The target is an alpha/beta fold family hydrolase from Capnocytophaga canimorsus, possibly a single domain of the full protein. Its binding site is largely hydrophobic and comprises a beta strand with the surrounding helices and loops. The binder is a 93-residue minibinder.

Target sequence: MISIFAPVNLKFLQSYNKYTPVQEIRKLQLPILIINGTSDLQVSPADAKKMHTVASDSRLVIIENMTHVLKIANNLYENQQTYINPKYPISTELVKQITDFLTQN

Starting binder sequence: GDLEADEQMIFFPADQETLLQLFEELQEEFRERLEELDDDDEESETLLAIAEDLAAIYDAVKRSPPPPPGSPFVVPIPTPNGRVVYIVILSSN

Computed backbone of the complex, before any changes:
């Protein structure tokens, strides 16, 4: 068993349970992609920007009009619809950013 | 350097159900893009690798126990293409 997986198996998750993940993220020495949408009603871009501040080597991607469920909504009615209507597609910008991140190592 | 696995983290602050939906839809998107290419197109190998990695991520998130309330879960996923992707799973409440 490779030792790099042992800390995760030893409940690094418990330390995340009691604190904001910001303090634990800043200890990581790996590429981090932080994604948020300006129409996310549950996690605001301000929270994502705070995370990026402590993990300054991370890539921060704020996608205009993207909801918490990764769809594009131009108003509150559409925001609600993206949770229940499966015909709303995932943001094309999100797809591009994930592609770029996964292929650039 | 060459002997260590590539490690990456994707942090989308979302619960398990949302992440499963995300990675299922991402797999479908990359599969559709792959189907639009000729078999010998250079991009085909890249899209296939991404789709395989996304499938491994989906399977790992699906098999994860639900995080306890207030307790995010960090899941390391060794992918078929030699990466280790860390996914953060937030508790739903």
């Amino acid at each position: 068993m490779i030792s790099i997986f042992a800390p995760v198996n030893l409940k690094f998750l418990q330390s995340y349970n009691k604190y904001t993940p910001v303090q634990e993220i800043r200890k990581l020495q790996l590429p981090i992609l932080i994604i948020n949408g300006t129409s996310d009603l549950q996690v605001s871009p301000a929270d994502a920007k705070k995370m990026h501040t402590v993990a300054s080597d991370s890539r921060l991607v704020i996608i205009e009009n993207m909801t918490h469920v990764l769809k594009i909504a131009n108003n509150l009615y559409e925001n609600q619809q993206t949770y229940i209507n499966p015909k709303y597609p995932i943001s094309t910008e999100l797809v591009k950013q994930i592609t770029d991140f996964l292929t650039q190592n | 350097g060459d002997l260590e696995a590539d490690e990456q983290m994707i942090f989308f602050p979302a619960d398990q159900e949302t992440l499963l939906q995300l990675f299922e839809e991402l797999q479908e998107e990359f599969r559709e893009r792959l189907e639009e290419l000729d078999d010998d197109d250079e991009e085909s190998e890249t899209l296939l690798a991404i789709a395989e990695d996304l499938a491994a991520i989906y399977d790992a998130v699906k098999r994860s126990p639900p995080p306890p309330p207030g307790s995010p879960f960090v899941v390391p996923i060794p992918t078929p293409n030699g990466r280790v992707v860390y996914i953060v799973i937030l508790s739903s409440n």

The binder's first strand pairs with target strand Ile32–Ile35, while its first two helices lie against the target helix containing Val95 and Thr103. All structures and binding effects described here are computed, and none are measured. Every edit is made in the binder, and each variant is compared with the current lead, initially the starting design.

Glu29Gln + Phe73His replaces residues that contact target Val95 and Leu13, respectively. The pair is predicted to reduce affinity and is dropped. The binder repositions, with Gln29 only grazing Val95 and His73 making no lasting contact. Lost nonpolar contact may contribute, but the two edits cannot be separated.

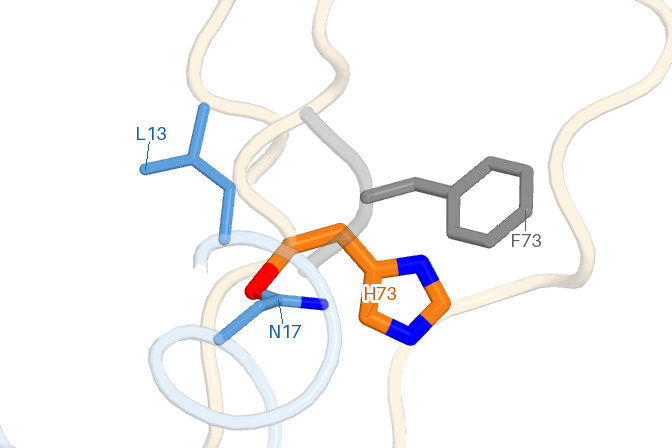
Phe73His near target Leu13 and Asn17, with the old side chain gray, the new one orange and target residues blue. In every panel, a dashed line is a polar contact in that particular model; the discussion ignores those that don't recur across predictions.

In Gly70Lys + Arg83Val + Val84Leu, the original Gly70 brushes target Asn17, Arg83 hydrogen-bonds to the backbone of target Leu102, and Val84 is unengaged. With these edits, predicted affinity slips. Lys70 and Val83 hold no contact in the altered pose, and Leu84 just reaches target Ile4. Valine's side chain cannot supply arginine's hydrogen bond, which is one possible cost.

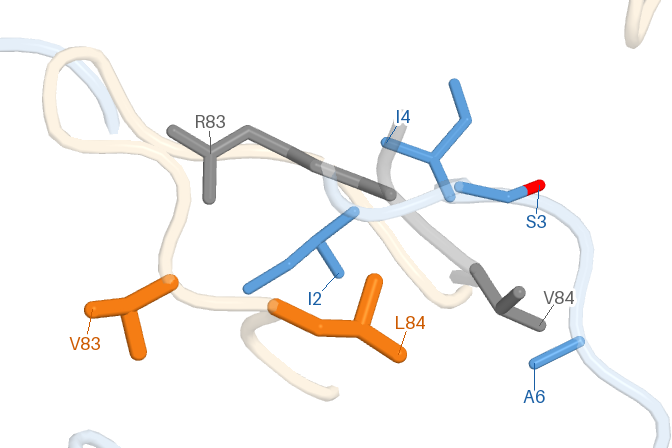
Arg83Val + Val84Leu near target Ile2, Ser3, Ile4 and Ala6, with the old binder overlaid on the new pose.

Phe11Ile changes a strand residue that rests on target Ile34 and Met51 and forms backbone hydrogen bonds with target Leu33 and Ile35. The prediction is an affinity gain, and this variant becomes the current lead. Ile11 keeps those interactions and adds target Ile32, while binder Met9 and Ile10 gain contacts as the pose adjusts. A compact, beta-branched side chain suits a strand and probably lets the paired strands fit more closely.

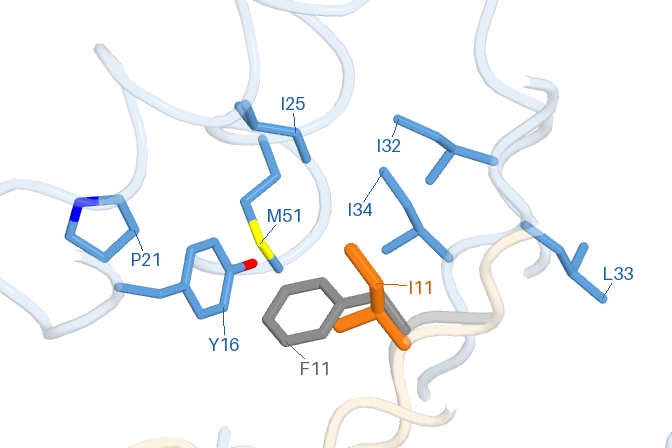
Phe11Ile among target Ile32, Leu33, Ile34 and Met51.

Ile11Gln + Glu25Asp + Ser92Lys alters that strand residue along with Glu25, which contacts target Ile90, and Ser92, which contacts target Gln42. The combination leaves a much weaker predicted binder and is discarded. Gln11 keeps the backbone bonds but loses the packing against target Ile32, Ile34 and Met51, and binder Gln8 releases target Phe101. Asp25 retains its contact, while Lys92's is faint. A polar amide in a hydrophobic patch is the likeliest cause, though it is not tested alone.

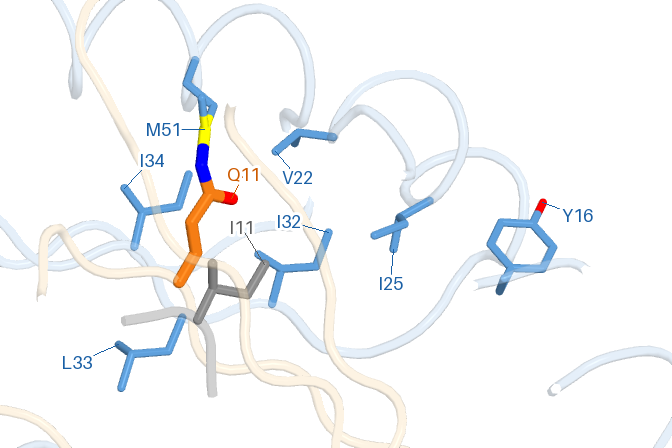
Ile11Gln beside target Ile32, Leu33, Ile34 and Met51.

In Leu3Phe + Phe12Ile + Ser91Gln, Leu3 starts without a partner, Phe12 lies against target Ile35 and Ile98, and Ser91 grazes target Val43. The set is predicted to enhance affinity, and all three edits enter the current lead. Ile12 sits among target Ile35, Leu70 and Leu94, whereas Phe3 and Gln91 have no stable contacts. A better fit in this aliphatic pocket is plausible, but no single edit can be credited.

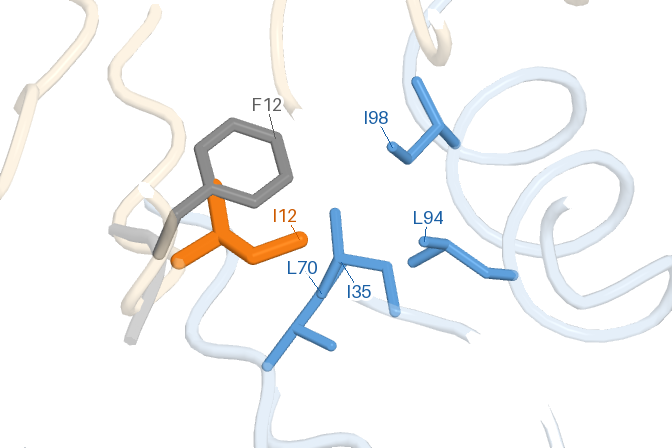
Phe12Ile among target Ile35, Leu70, Leu94 and Ile98.

Phe30Trp + Tyr86Leu exchanges two aromatics, the first touching target Thr99 and Thr103 and the second target Leu30. Modelled affinity falls, and the pair is set aside. Trp30 keeps both threonines as the binder moves, but Leu86 loses its partner. Either the bulkier indole or the lost tyrosine contact could be responsible.

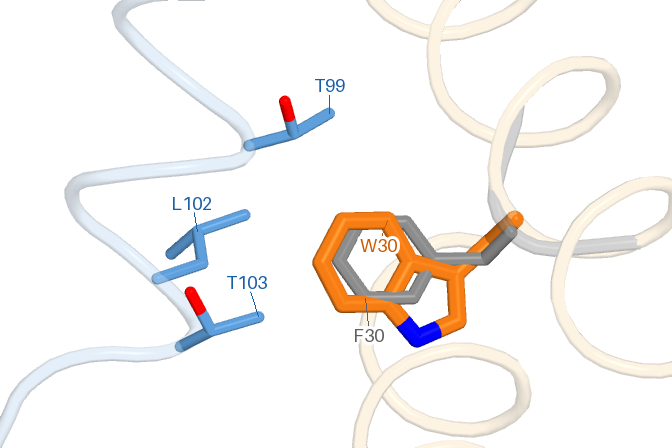
Phe30Trp near target Thr99, Leu102 and Thr103, with the old binder overlaid on the new pose.

Ser71Thr adds a methyl group to a loop residue with no persistent target contact. No meaningful change in affinity is predicted, and the current lead stands. Thr71 is also unengaged, which probably explains the tolerance despite some movement of the binder.

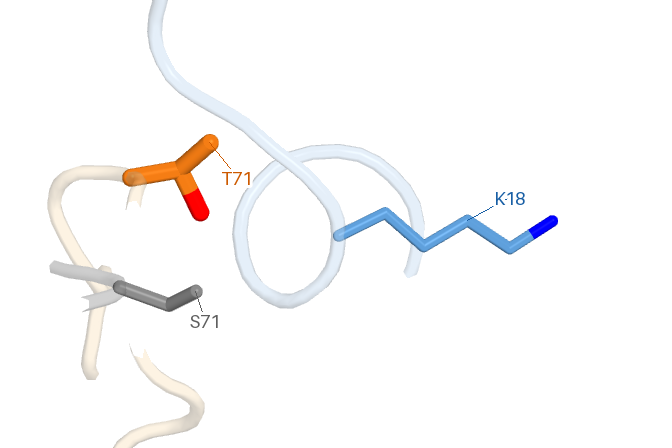
Ser71Thr near target Lys18, with the old binder overlaid on the new pose.

In Glu4Leu + Ile50Val + Leu54Phe, Glu4 initially skims target Pro31, Ile50 rests on target Leu102 and Thr103, and Leu54 lightly meets Leu102. The result is a weaker predicted binder, which is not retained. Phe54 engages Leu102, but Val50 scarcely reaches Thr103 and Leu4 has no partner. Binder Ile12, Glu29 and Phe30 each lose a contact with the same target helix, suggesting that the changed side-chain sizes unsettle this face.

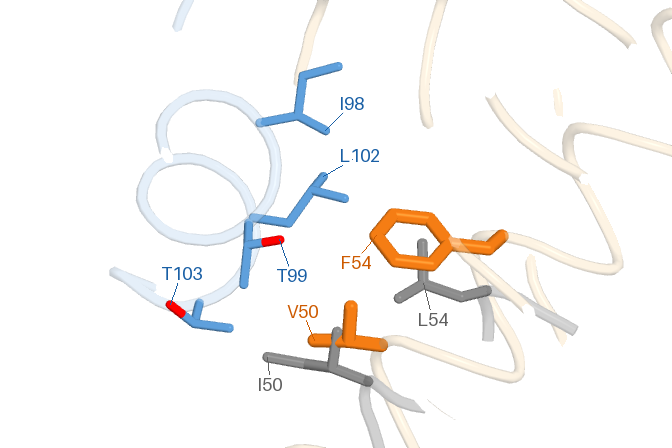
Ile50Val + Leu54Phe against target Ile98, Thr99, Leu102 and Thr103.

Ile50Leu + Leu90Pro again changes the residue on target Leu102 and Thr103, together with a loop residue that has no regular partner. The pair is computed to be affinity-neutral and is not adopted. Leu50 holds Leu102, and Pro90 brushes target Val43. Leucine preserves isoleucine's size and hydrophobicity, which may be enough here.

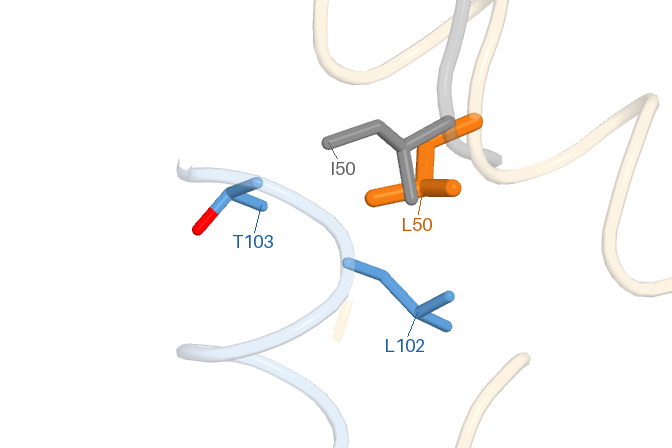
Ile50Leu beside target Leu102 and Thr103.

In Gln8Pro + Pro72Val + Phe73Pro, Gln8 begins against target Pro31 and Phe101, Pro72 grazes target Leu10, and Phe73 is disengaged in the current lead. Predicted affinity is preserved, so the lead is unchanged. Pro8 keeps both partners and adds target Asn105, while Val72 and Pro73 stay clear of the target. As the binder resettles, gains at its Ile10 may offset losses at its Glu7 and Ile12.

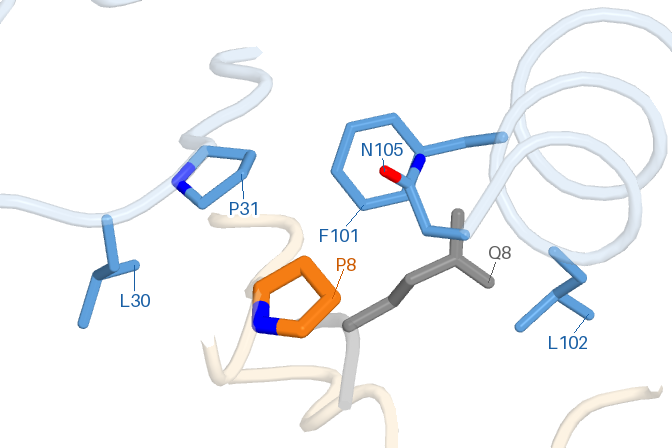
Gln8Pro near target Pro31, Phe101 and Asn105.

Leu22Trp + Ser92Val replaces a helix residue nestled among target Leu70, Leu94 and Ile98, and a serine in faint contact with target Gln42. A large affinity loss is predicted, and the variant is rejected. Trp22 hydrogen-bonds to the backbone of target His68 and lies on target Val69 and Leu70, giving up Leu94 and Ile98. Val92 has no partner. Binder Ile11 and Ile12 also lose packing, so the indole is probably too large for the pocket and displaces the binder.

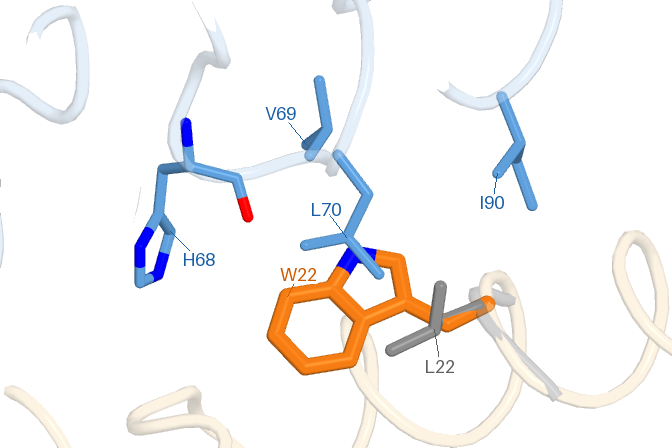
Leu22Trp near target His68, Val69, Leu70 and Ile90, with the old binder overlaid on the new pose.

Thr18Ala + Glu35Ala shortens two first-helix residues, of which Thr18 contacts target Val69 and Leu70 and Glu35 has no partner. The pair yields a stronger predicted binder and becomes the current lead. Ala18 keeps both contacts, and Ala35 remains unengaged. In the new pose, binder Asp15 reaches target Val69, and binder Leu90 meets target His68 and forms a backbone hydrogen bond with it. The smaller residue 18 may allow a closer approach, and either alanine could stabilize the helix.

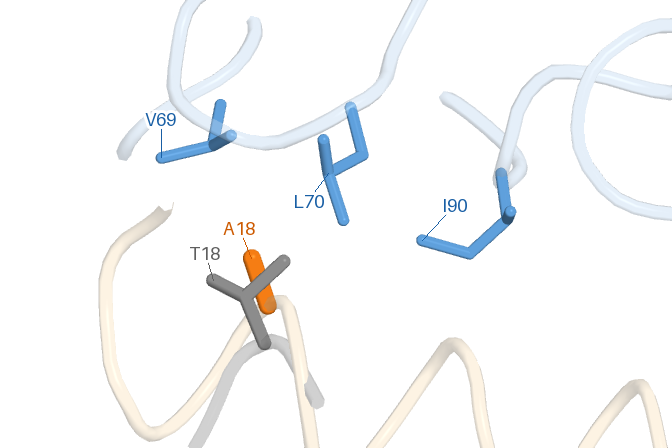
Thr18Ala beside target Val69, Leu70 and Ile90.

Glu29Val + Glu36Lys removes one glutamate that touches target Val95 and another outside the interface. The predicted effect is neutral, and neither edit is kept. Val29 lightly contacts target Val95 and Thr99, and Lys36 has no partner. Binder Arg83 regains its hydrogen bond to target Leu102. Position 29 appears not to need its charge.

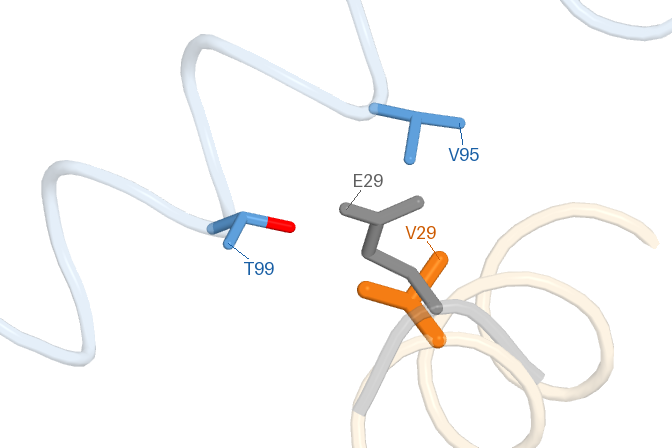
Glu29Val near target Val95 and Thr99.

In Ile12Tyr + Val74Ile, Ile12 starts among target Ile35, Leu70 and Leu94, and Val74 rests on target Phe12 and Leu13. Predicted affinity drops sharply, and the current lead remains. Tyr12 only skims Ile35 and Leu70, Ile74 disengages, and the displaced binder loses its Asp15 contact and Leu90 hydrogen bond. A large ring bearing a hydroxyl probably fits the aliphatic pocket poorly, although the edit at 74 may share the cost.

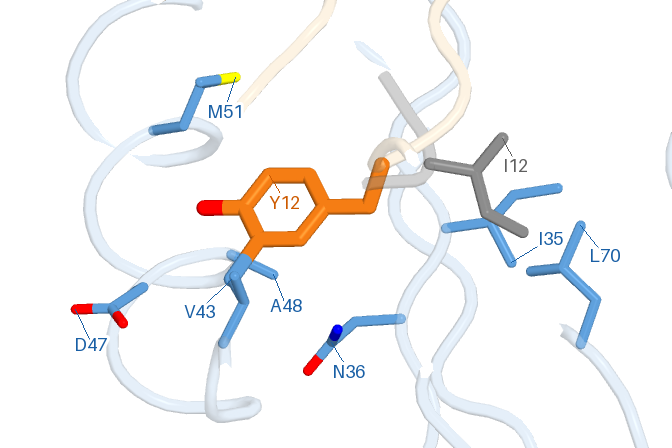
Ile12Tyr near target Ile35, Asn36, Val43, Met51 and Leu70.

Gln8Asn + Phe73Leu shrinks the residue on target Pro31 and Phe101 and the ring now touching target Phe12. Little change in affinity is predicted, and the pair is not carried forward. Asn8 keeps only Phe101, and Leu73 detaches. New backbone hydrogen bonds from binder Gln91 and Asn93 to target Gln42 may compensate.

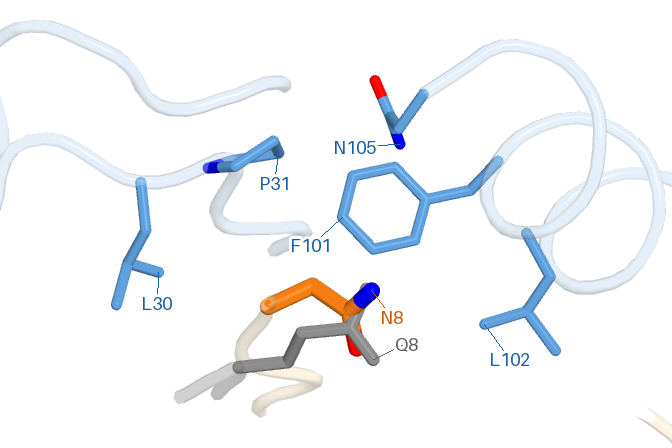
Gln8Asn near target Pro31 and Phe101.

In Glu7Ser + Leu26Ile + Pro72Val, Glu7 initially contacts target Leu30, Leu26 contacts target Val95 and Ile98, and Pro72 now lies on target Ile4 and Asn9. The set leaves a weaker predicted binder and is dropped. Ile26 keeps both partners as the pose changes, but Ser7 only grazes target Leu30 and Pro31, and Val72 just reaches target Tyr16. Thinner packing may explain the loss. Pro72Val also occurs in an earlier neutral variant, where the proline has less contact to lose.

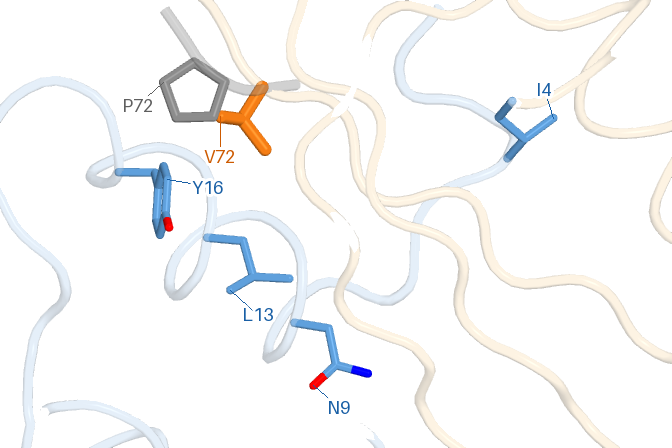
Pro72Val near target Ile4, Asn9, Leu13 and Tyr16.

Gln8Tyr places an aromatic at the position touching target Pro31 and Phe101. It is predicted to be affinity-neutral and is not adopted. Tyr8 keeps Pro31 and trades Phe101 for target Leu102, which binder Leu54 releases. The ring seems to redistribute packing without improving it.

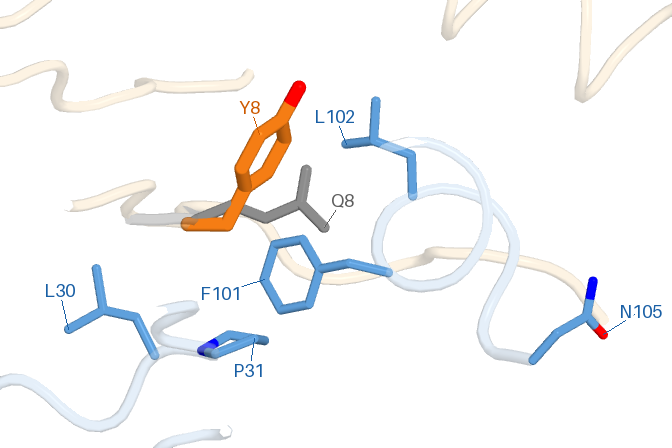
Gln8Tyr near target Pro31, Phe101 and Leu102.

Gln91Lys adds a positive charge to a loop residue in slight contact with target Gln42. Predicted affinity declines, and the edit is discarded. Lys91 has no stable partner, and the repositioned binder loses both Leu90's hold on target His68 and Asp15's on target Val69. The effect appears indirect, and the contacts do not show why lysine causes it.

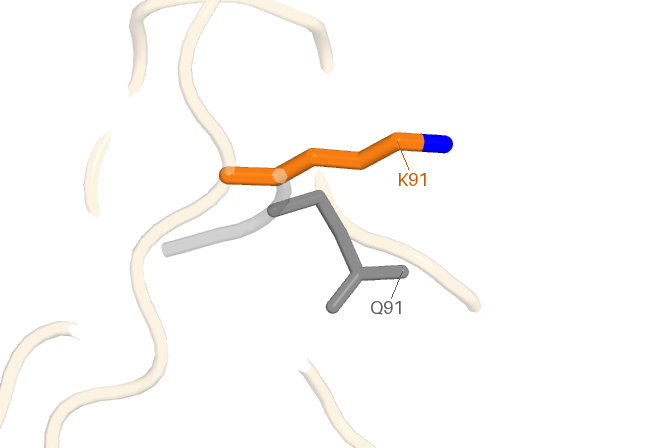
Gln91Lys, with the old binder overlaid on the new pose and no target residue close enough to draw.

The best design overall carries Leu3Phe + Phe11Ile + Phe12Ile + Thr18Ala + Glu35Ala + Ser91Gln. It is predicted to bind far better than the starting design, and its interface is modelled with confidence.

Final binder sequence: GDFEADEQMIIIPADQEALLQLFEELQEEFRERLAELDDDDEESETLLAIAEDLAAIYDAVKRSPPPPPGSPFVVPIPTPNGRVVYIVILQSN

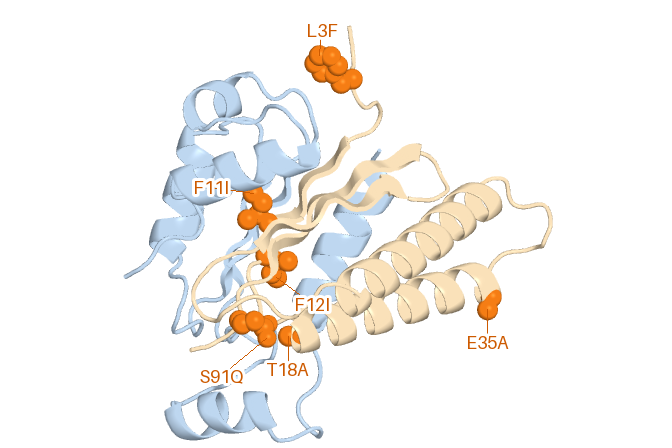
The final complex, with the target pale blue, the binder pale orange and side chains that differ from the start as orange spheres.

The predictions favor a binder that pairs backbone to backbone with target Pro31, Leu33 and Ile35, through binder positions 9 and 11, and surrounds that pairing with moderately sized hydrophobic side chains. Isoleucine at binder position 11, facing target Ile34 and Met51, is the only gain traced to a single edit. Evidence from combined edits favors isoleucine at 12 and leucine at 22 against target Leu70 and Leu94, and alanine at 18 against target Val69. Along the target helix from Val95 to Thr103, it supports keeping binder Leu26, Phe30 and Leu54, with isoleucine or leucine at 50.

Binder positions 8, 29, 71 and 73 tolerate some substitutions without predicted benefit. The largest predicted losses accompany a polar residue at 11, tyrosine at 12 or tryptophan at 22, although other edits are present each time, including changes to binder Ser92 in two cases. Lysine at 91 is also disfavored, and the models suggest preserving the neighboring backbone hydrogen bond between binder Leu90 and target His68.